# Minibinder design against a Parcubacteria TfoX N-terminal domain-containing protein

Target sequence: MGVSRASFIKYLESKTAKWPRRHIRHLFGSAGFFYGPKLFAFVMEDSFGIKVPQANRRKLLKERGSLPAGRQVRQFFNAGRPFGRWLEVPLPKTNREAAALVPYFRSAYLLARRGAK

Starting binder: DEEVERIFSEADPEIDQEEYRQLLSDFKSAYGMLSKRVKDEEGKERLRSLLRVKNRIVRTGRFNLEKAKRYFRKSFFLLYMHVKEKEEAQ

A model of the two together, with the target as the first chain:
């Protein structure tokens, strides 16, 4: 329910609290994660969107891209079209799964900080 | 748009007024963050579509609160993605 989304957001707030220029915007019961004005991740009802370097993208898609639709990591679609290096990732169900995602959030943050696509 | 129509066709029998106020406040905040940054016609059309939904909510007062929150949450963050990519492509 909203608790799972809310607890994931709280966890990420804690894990990213000391990252320079990390800003969080809380909207519509969820959150977007920014480096300055640059969005690098956002949480939705059952998934989160994240923009990561291509190596991380390939790894996540290789490891989780063939799971059933409700469980798979997949390329993010915007207006019915694939959207760059953005991935849609199901919300973690356990603290261990959430912890495993922190390095990807770090990579997305660093990518946003570099200004690279 | 089926998602938008379900917001209105599946209206809640009652709307928590604090939640309604928060929905409108979040809309104002999200819209305010994007209105100056959107430069392209696709992005402007998405802003106009979001305004039409918000205005219908305000005008009728009959809507599904959780579906409206879900729709705005998704639509605004997708628009953020769109704007960010356009700015970086320049």
């Amino acid at each position: 329910m909203g608790v799972s989304r809310a607890s994931f957001i709280k966890y990420l707030e804690s894990k990213t609290a000391k990252w320079p220029r990390r800003h969080i915007r809380h909207l519509f019961g969820s959150a977007g994660f920014f480096y300055g004005p640059k969005l690098f991740a956002f949480v939705m009802e059952d998934s989160f969107g994240i923009k990561v370097p291509q190596a991380n993208r390939r790894k996540l898609l290789k490891e989780r891209g063939s799971l059933p639709a409700g469980r798979q990591v997949r390329q993010f679609f915007n207006a019915g079209r694939p959207f760059g290096r953005w991935l849609e990732v199901p919300l973690p169900k356990t603290n261990r799964e959430a912890a495993a995602l922190v390095p990807y959030f770090r990579s997305a943050y660093l990518l946003a900080r570099r200004g690279a696509k | 748009d089926e998602e938008v129509e379900r917001i209105f066709s599946e209206a809640d029998p009652e709307i928590d007024q604090e939640e309604y106020r928060q929905l409108l406040s979040d809309f104002k905040s999200a819209y305010g963050m994007l209105s100056k940054r959107v430069k392209d016609e696709e992005g402007k059309e998405r802003l106009r579509s979001l305004l039409r939904v918000k205005n219908r909510i305000v005008r009728t007062g009959r809507f599904n609160l959780e579906k409206a929150k879900r729709y705005f949450r998704k639509s605004f963050f997708l628009l953020y993605m769109h704007v960010k990519e356009k700015e970086e492509a320049q």

All structures and binding outcomes here come from computed models of the complex, and none is measured.

## The target's Phe28 and Trp86 patches

Round 1 makes the swaps Phe27Ile and Lys69Val in the starting binder, our first template. All told, the variant is predicted to bind more weakly and is dropped. Both original side chains graze target Phe28, while neither replacement keeps a steady contact. The pose shifts, and binder Leu23 gives way to Met33 and Leu34 against that ring.

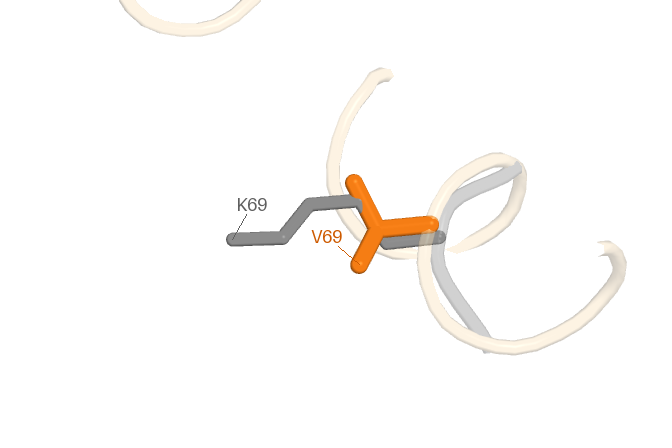
Lys69Val, with the old binder overlaid on the new pose and no target residue near enough to draw (close-ups show old side chains in gray, new ones in orange and the target in blue). Only one of the repeated predictions is pictured each time, with dashes for its possible hydrogen bonds; the text counts only contacts that most of the models share.

Round 2 evaluates Phe72Thr with Met81Glu, and the modelled binder is far looser than the template, which stays. The pose shifts again, and Thr72 loses the packing on target Phe28. Met81 lies against target Phe42, Phe76, Phe83 and Trp86, whereas Glu81 keeps only Trp86 and pairs with target Lys51. The salt bridge probably cannot repay the lost nonpolar contact.

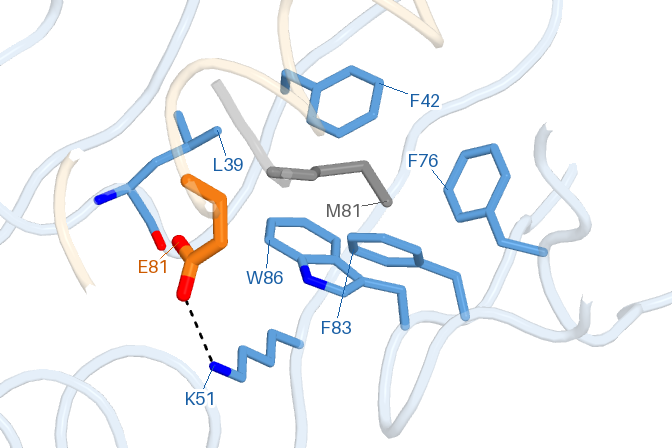
Met81Glu among target Phe42, Lys51, Phe76, Phe83 and Trp86.

With Phe27Ile and Met81Leu installed in round 3, the binder is expected to be superior and becomes the template. Leu81 stays nonpolar and keeps the target's Phe42, Phe76 and Phe83, though not Trp86. Ile27 again has no steady contact, and the shifted pose brings binder Arg70 against target Glu45. Neither swap is tested alone, so the credit stays with the pair.

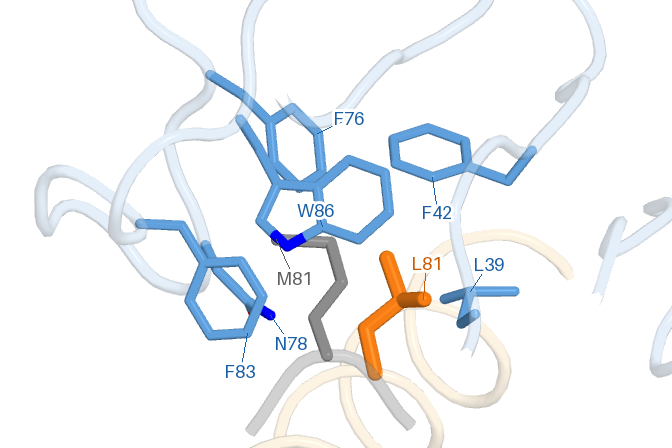
Met81Leu beside target Phe42, Phe76, Phe83 and Trp86.

## Helix 4 along target Leu39 and Phe83

Round 4 combines Ile27Phe and Lys84Gln. Per the model, they probably enhance recognition, and both enter the template. Lys84 hydrogen-bonds to the backbone of target Pro37; Gln84 instead bonds to the backbone of Leu39 and rests against Lys38 and Leu39. A neutral amide plausibly suits this lysine-bearing surface. The pose also shifts as Phe27 returns, restoring binder Leu23 and Asp26 to target Phe28.

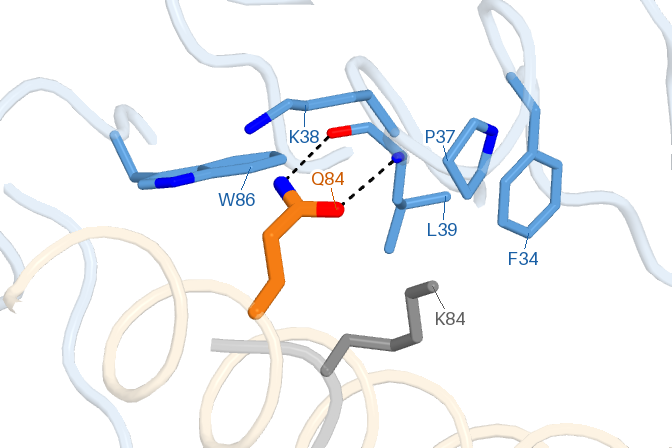
Lys84Gln near target Pro37, Lys38 and Leu39.

In round 5, Ser29Lys and Leu81Met may leave the binder about equally potent, by prediction, so the template stands. Lys29 gives up the serine's hydrogen bond to target Arg25 and only brushes Leu27. Met81 adds target Phe42 to the aromatic residues that Leu81 touches in this pose. Either both changes matter little or they cancel.

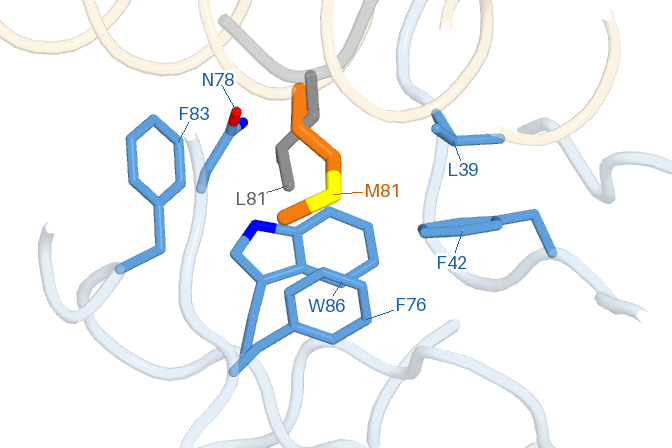
Leu81Met with target Phe42, Phe76, Phe83 and Trp86.

For round 6, calculations indicate that Asp26Gly with Leu81Thr is roughly neutral toward complex formation, and neither is kept. Gly26 loses the aspartate's hydrogen bond to the target's Phe28 backbone and most of its packing. Thr81 exchanges target Phe76 for Phe42 and hydrogen-bonds to Asn78. Position 81 apparently tolerates a smaller, partly polar residue.

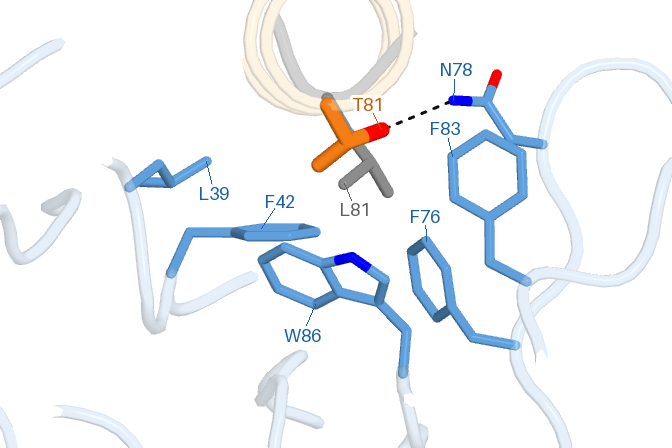
Leu81Thr near target Phe42, Asn78, Phe83 and Trp86.

Round 7 brings Asp26Ser and Gln84Trp. Overall, the variant is predicted to bind far more weakly and is discarded. Ser26 preserves the aspartate's contacts, so suspicion falls on Trp84, which lies against target Lys38 and Lys51 but loses the packing and hydrogen bond to Leu39. Binder Glu88 also loses its salt bridge to target Lys38. The indole may be too bulky here.

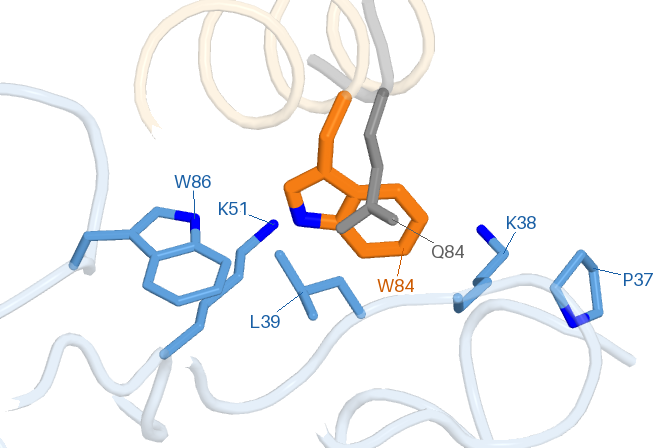
Gln84Trp beside target Lys38, Leu39 and Lys51.

## The edges at target Arg25 and Lys51

The swaps in round 8 are Leu23Arg and Ala30Ser, and the result is a looser binder in the model, so the template is unchanged. Arg23 still lies on target Phe28. Ser30 trades the alanine's packing on target Leu27 and Phe28 for a hydrogen bond to Arg25, while binder Asp26 and Ser29 lose their hydrogen bonds. This greasy patch probably prefers nonpolar partners.

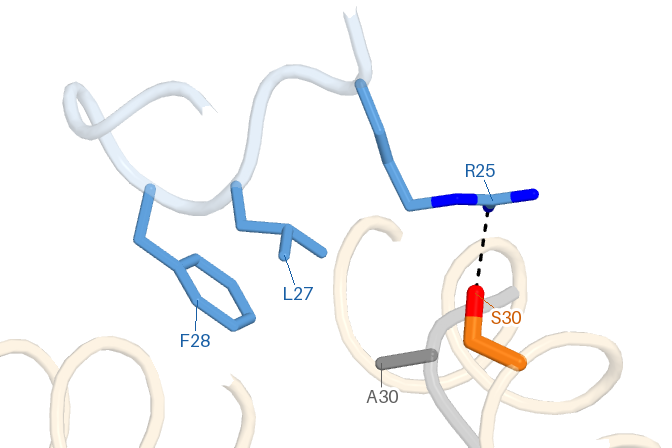
Ala30Ser with target Arg25, Leu27 and Phe28.

Carrying Ser29Asn and Glu85Gln, the round 9 binder is expected to be about equivalent and is not adopted. Asn29 lacks the hydrogen bond to target Arg25. Gln85 keeps its packing on target Phe83 but loses the glutamate's salt bridge to Lys51 and hydrogen bond to Trp86. These polar links seem dispensable, perhaps because water competes for them.

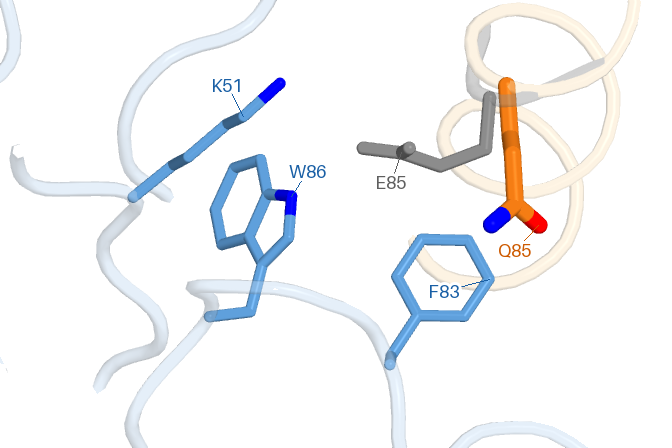
Glu85Gln near target Lys51, Phe83 and Trp86.

Round 10 pairs Leu81Ser with Glu85Val. According to the model, they probably impair recognition, and both are dropped. Ser81 loses target Phe76, Val85 retains only Phe83, and binder Met33 leaves target Phe34. Losing the glutamate's polar links is tolerated in round 9, so the cost may lie in the combination; the contacts do not settle it.

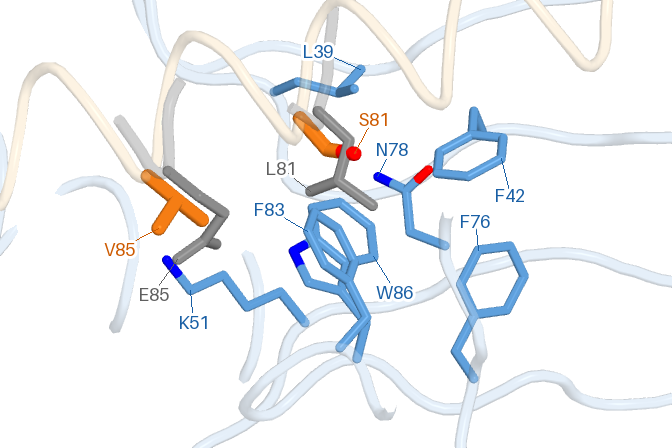
Leu81Ser and Glu85Val with target Lys51, Phe76, Phe83 and Trp86.

## The middle of helix 4 on the target's strands

In round 11, Arg73Asn and Leu81Gly may make the binder more potent, as modelled, and this variant becomes the template. Arg73 forms a salt bridge with target Glu45 but sits near the like-charged Arg5. Asn73 gives up both, keeps touching Phe28 and moves its hydrogen bond from the Phe28 backbone to that of target Val43.

Gly81 makes only glancing contact, yet binder Phe77 gains target Phe34 and Leu39, and binder Lys74 reaches target Met44. Less repulsion and a closer fit of the helix could both contribute.

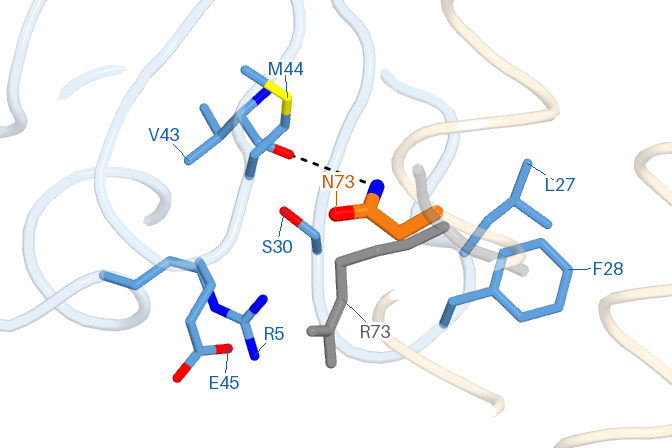
Arg73Asn among target Arg5, Phe28, Val43 and Glu45.

Calculations for round 12 indicate that Phe77Tyr with Glu85Thr is about neutral for binding, so the template holds. Tyr77 keeps the ring's packing on target Ala31, Gly32, Phe34, Leu39 and Phe42, and adds hydrogen bonds to the Arg25 and Gly32 backbones. Thr85 loses the glutamate's polar links and merely skims target Phe83. Either aromatic ring seems to fit at 77.

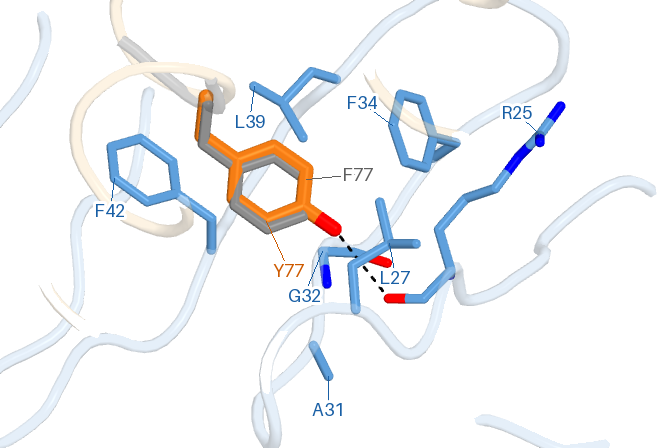
Phe77Tyr against target Arg25, Gly32, Phe34, Leu39 and Phe42.

Round 13 introduces Gly81Met and Gln84Ile. On balance, the variant is predicted to bind more weakly and is set aside. Met81 regains the target's aromatic cluster, but Ile84 has no side-chain hydrogen-bonding group and loses target Leu39, keeping only Lys38. Binder Lys69 and Asn73 also leave target Phe28. As in round 7, replacing the glutamine is a likely cost.

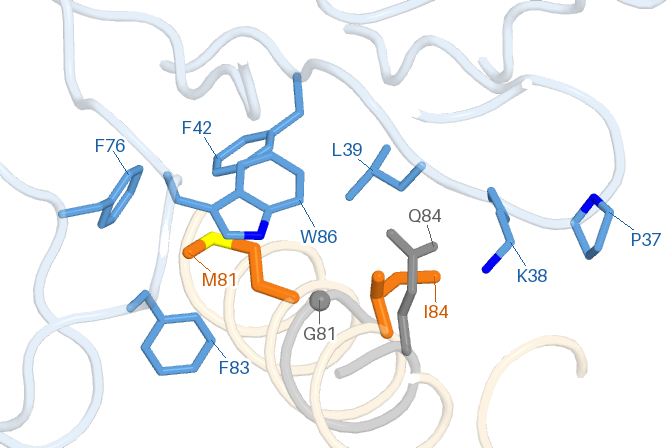
Gln84Ile and Gly81Met with target Lys38, Leu39, Phe42, Phe76, Phe83 and Trp86.

## The target's Asn78 and Phe28 loops

Round 14 tests Arg46Phe with Lys69Glu, and the modelled binder is looser than the template, which remains. Phe46 cannot make the arginine's hydrogen bond to target Asn78, and binder Leu78 loses its backbone bond to the same residue. Glu69 has little of the lysine's contact with target Phe28. Binder Glu66 also ends up near target Glu45, where repulsion may add to the cost.

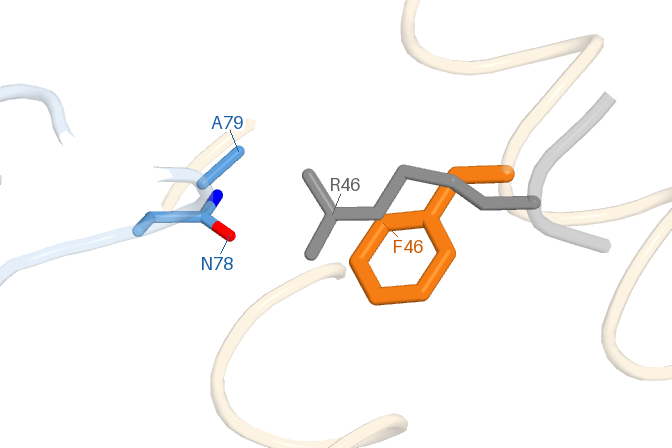
Arg46Phe beside target Asn78 and Ala79.

With Asn73Arg and Phe77Met in place, the round 15 binder is expected to be inferior and is not kept. Arg73 recovers its salt bridge to target Glu45, along with its proximity to Arg5, and loses the Val43 hydrogen bond. Met77 reaches only target Gly32 and Phe42, suggesting that a flexible chain covers this surface less well than a flat ring.

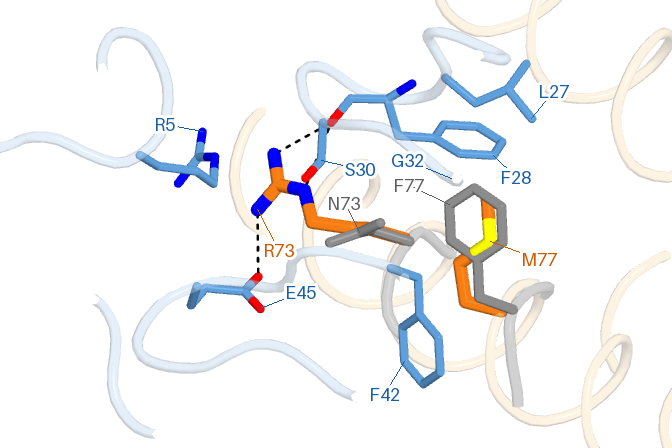
Asn73Arg and Phe77Met with target Arg5, Phe28, Gly32, Phe42 and Glu45.

Round 16 makes Arg37Glu and Phe72Asp. In the model, they probably impair recognition severely, and neither is retained. Glu37 loses the arginine's faint contact with target Pro37. Asp72 still touches target Phe28, but a carboxylate is a poor partner for an aromatic face, and binder Lys69 leaves that ring too. Together with round 2, this points to Phe72 as important, although it is never changed alone.

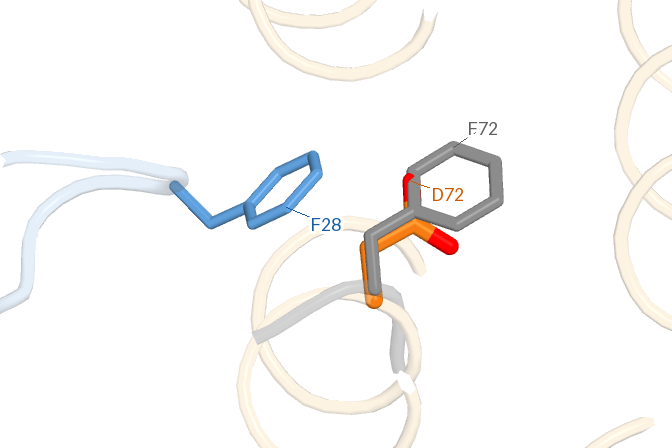
Phe72Asp against target Phe28.

## The interface as a whole

The best design is the round 11 template, which differs from the start by Arg73Asn, Met81Gly and Lys84Gln. It is predicted to bind far better than the starting binder, with a confidently modelled interface.

Final binder: DEEVERIFSEADPEIDQEEYRQLLSDFKSAYGMLSKRVKDEEGKERLRSLLRVKNRIVRTGRFNLEKAKRYFNKSFFLLYGHVQEKEEAQ

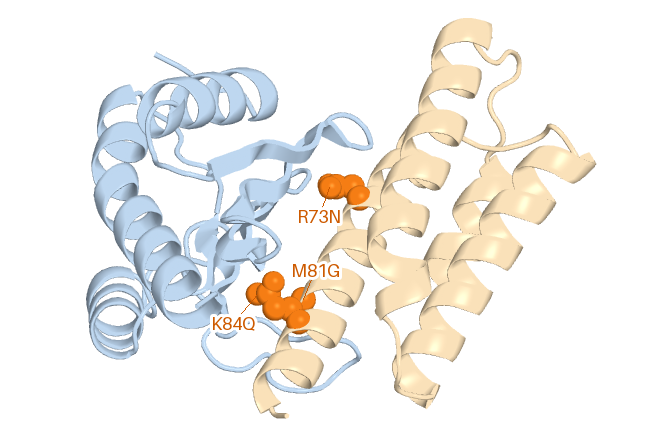
The final complex, with the target in pale blue, the binder in pale orange and side chains that differ from the start as orange spheres.

The predictions favor a largely nonpolar surround for target Phe28, built from binder Leu23, Ala30, Phe72 and Phe76, with the long chain of Lys69 alongside. They also favor an aromatic ring at binder position 77, Phe or Tyr, covering the target's strands from Ala31 to Phe42. Next to it, binder Leu78 and Tyr80 pack on the target but are never varied.

The preferred polar contacts are neutral amides that reach the target's backbone, Asn73 to Val43 and Gln84 to Leu39, together with binder Arg46 bonding to target Asn78. Binder positions 26, 29 and 85 look more permissive, and 81 needs no large side chain despite its aromatic neighbors.

Since every swap comes with a partner, the warnings are inferences. The models argue against small polar or acidic residues at binder position 72, bulky or purely hydrophobic ones at 84, losing the ring at 77, and trading packing around target Phe28 for extra polar contacts.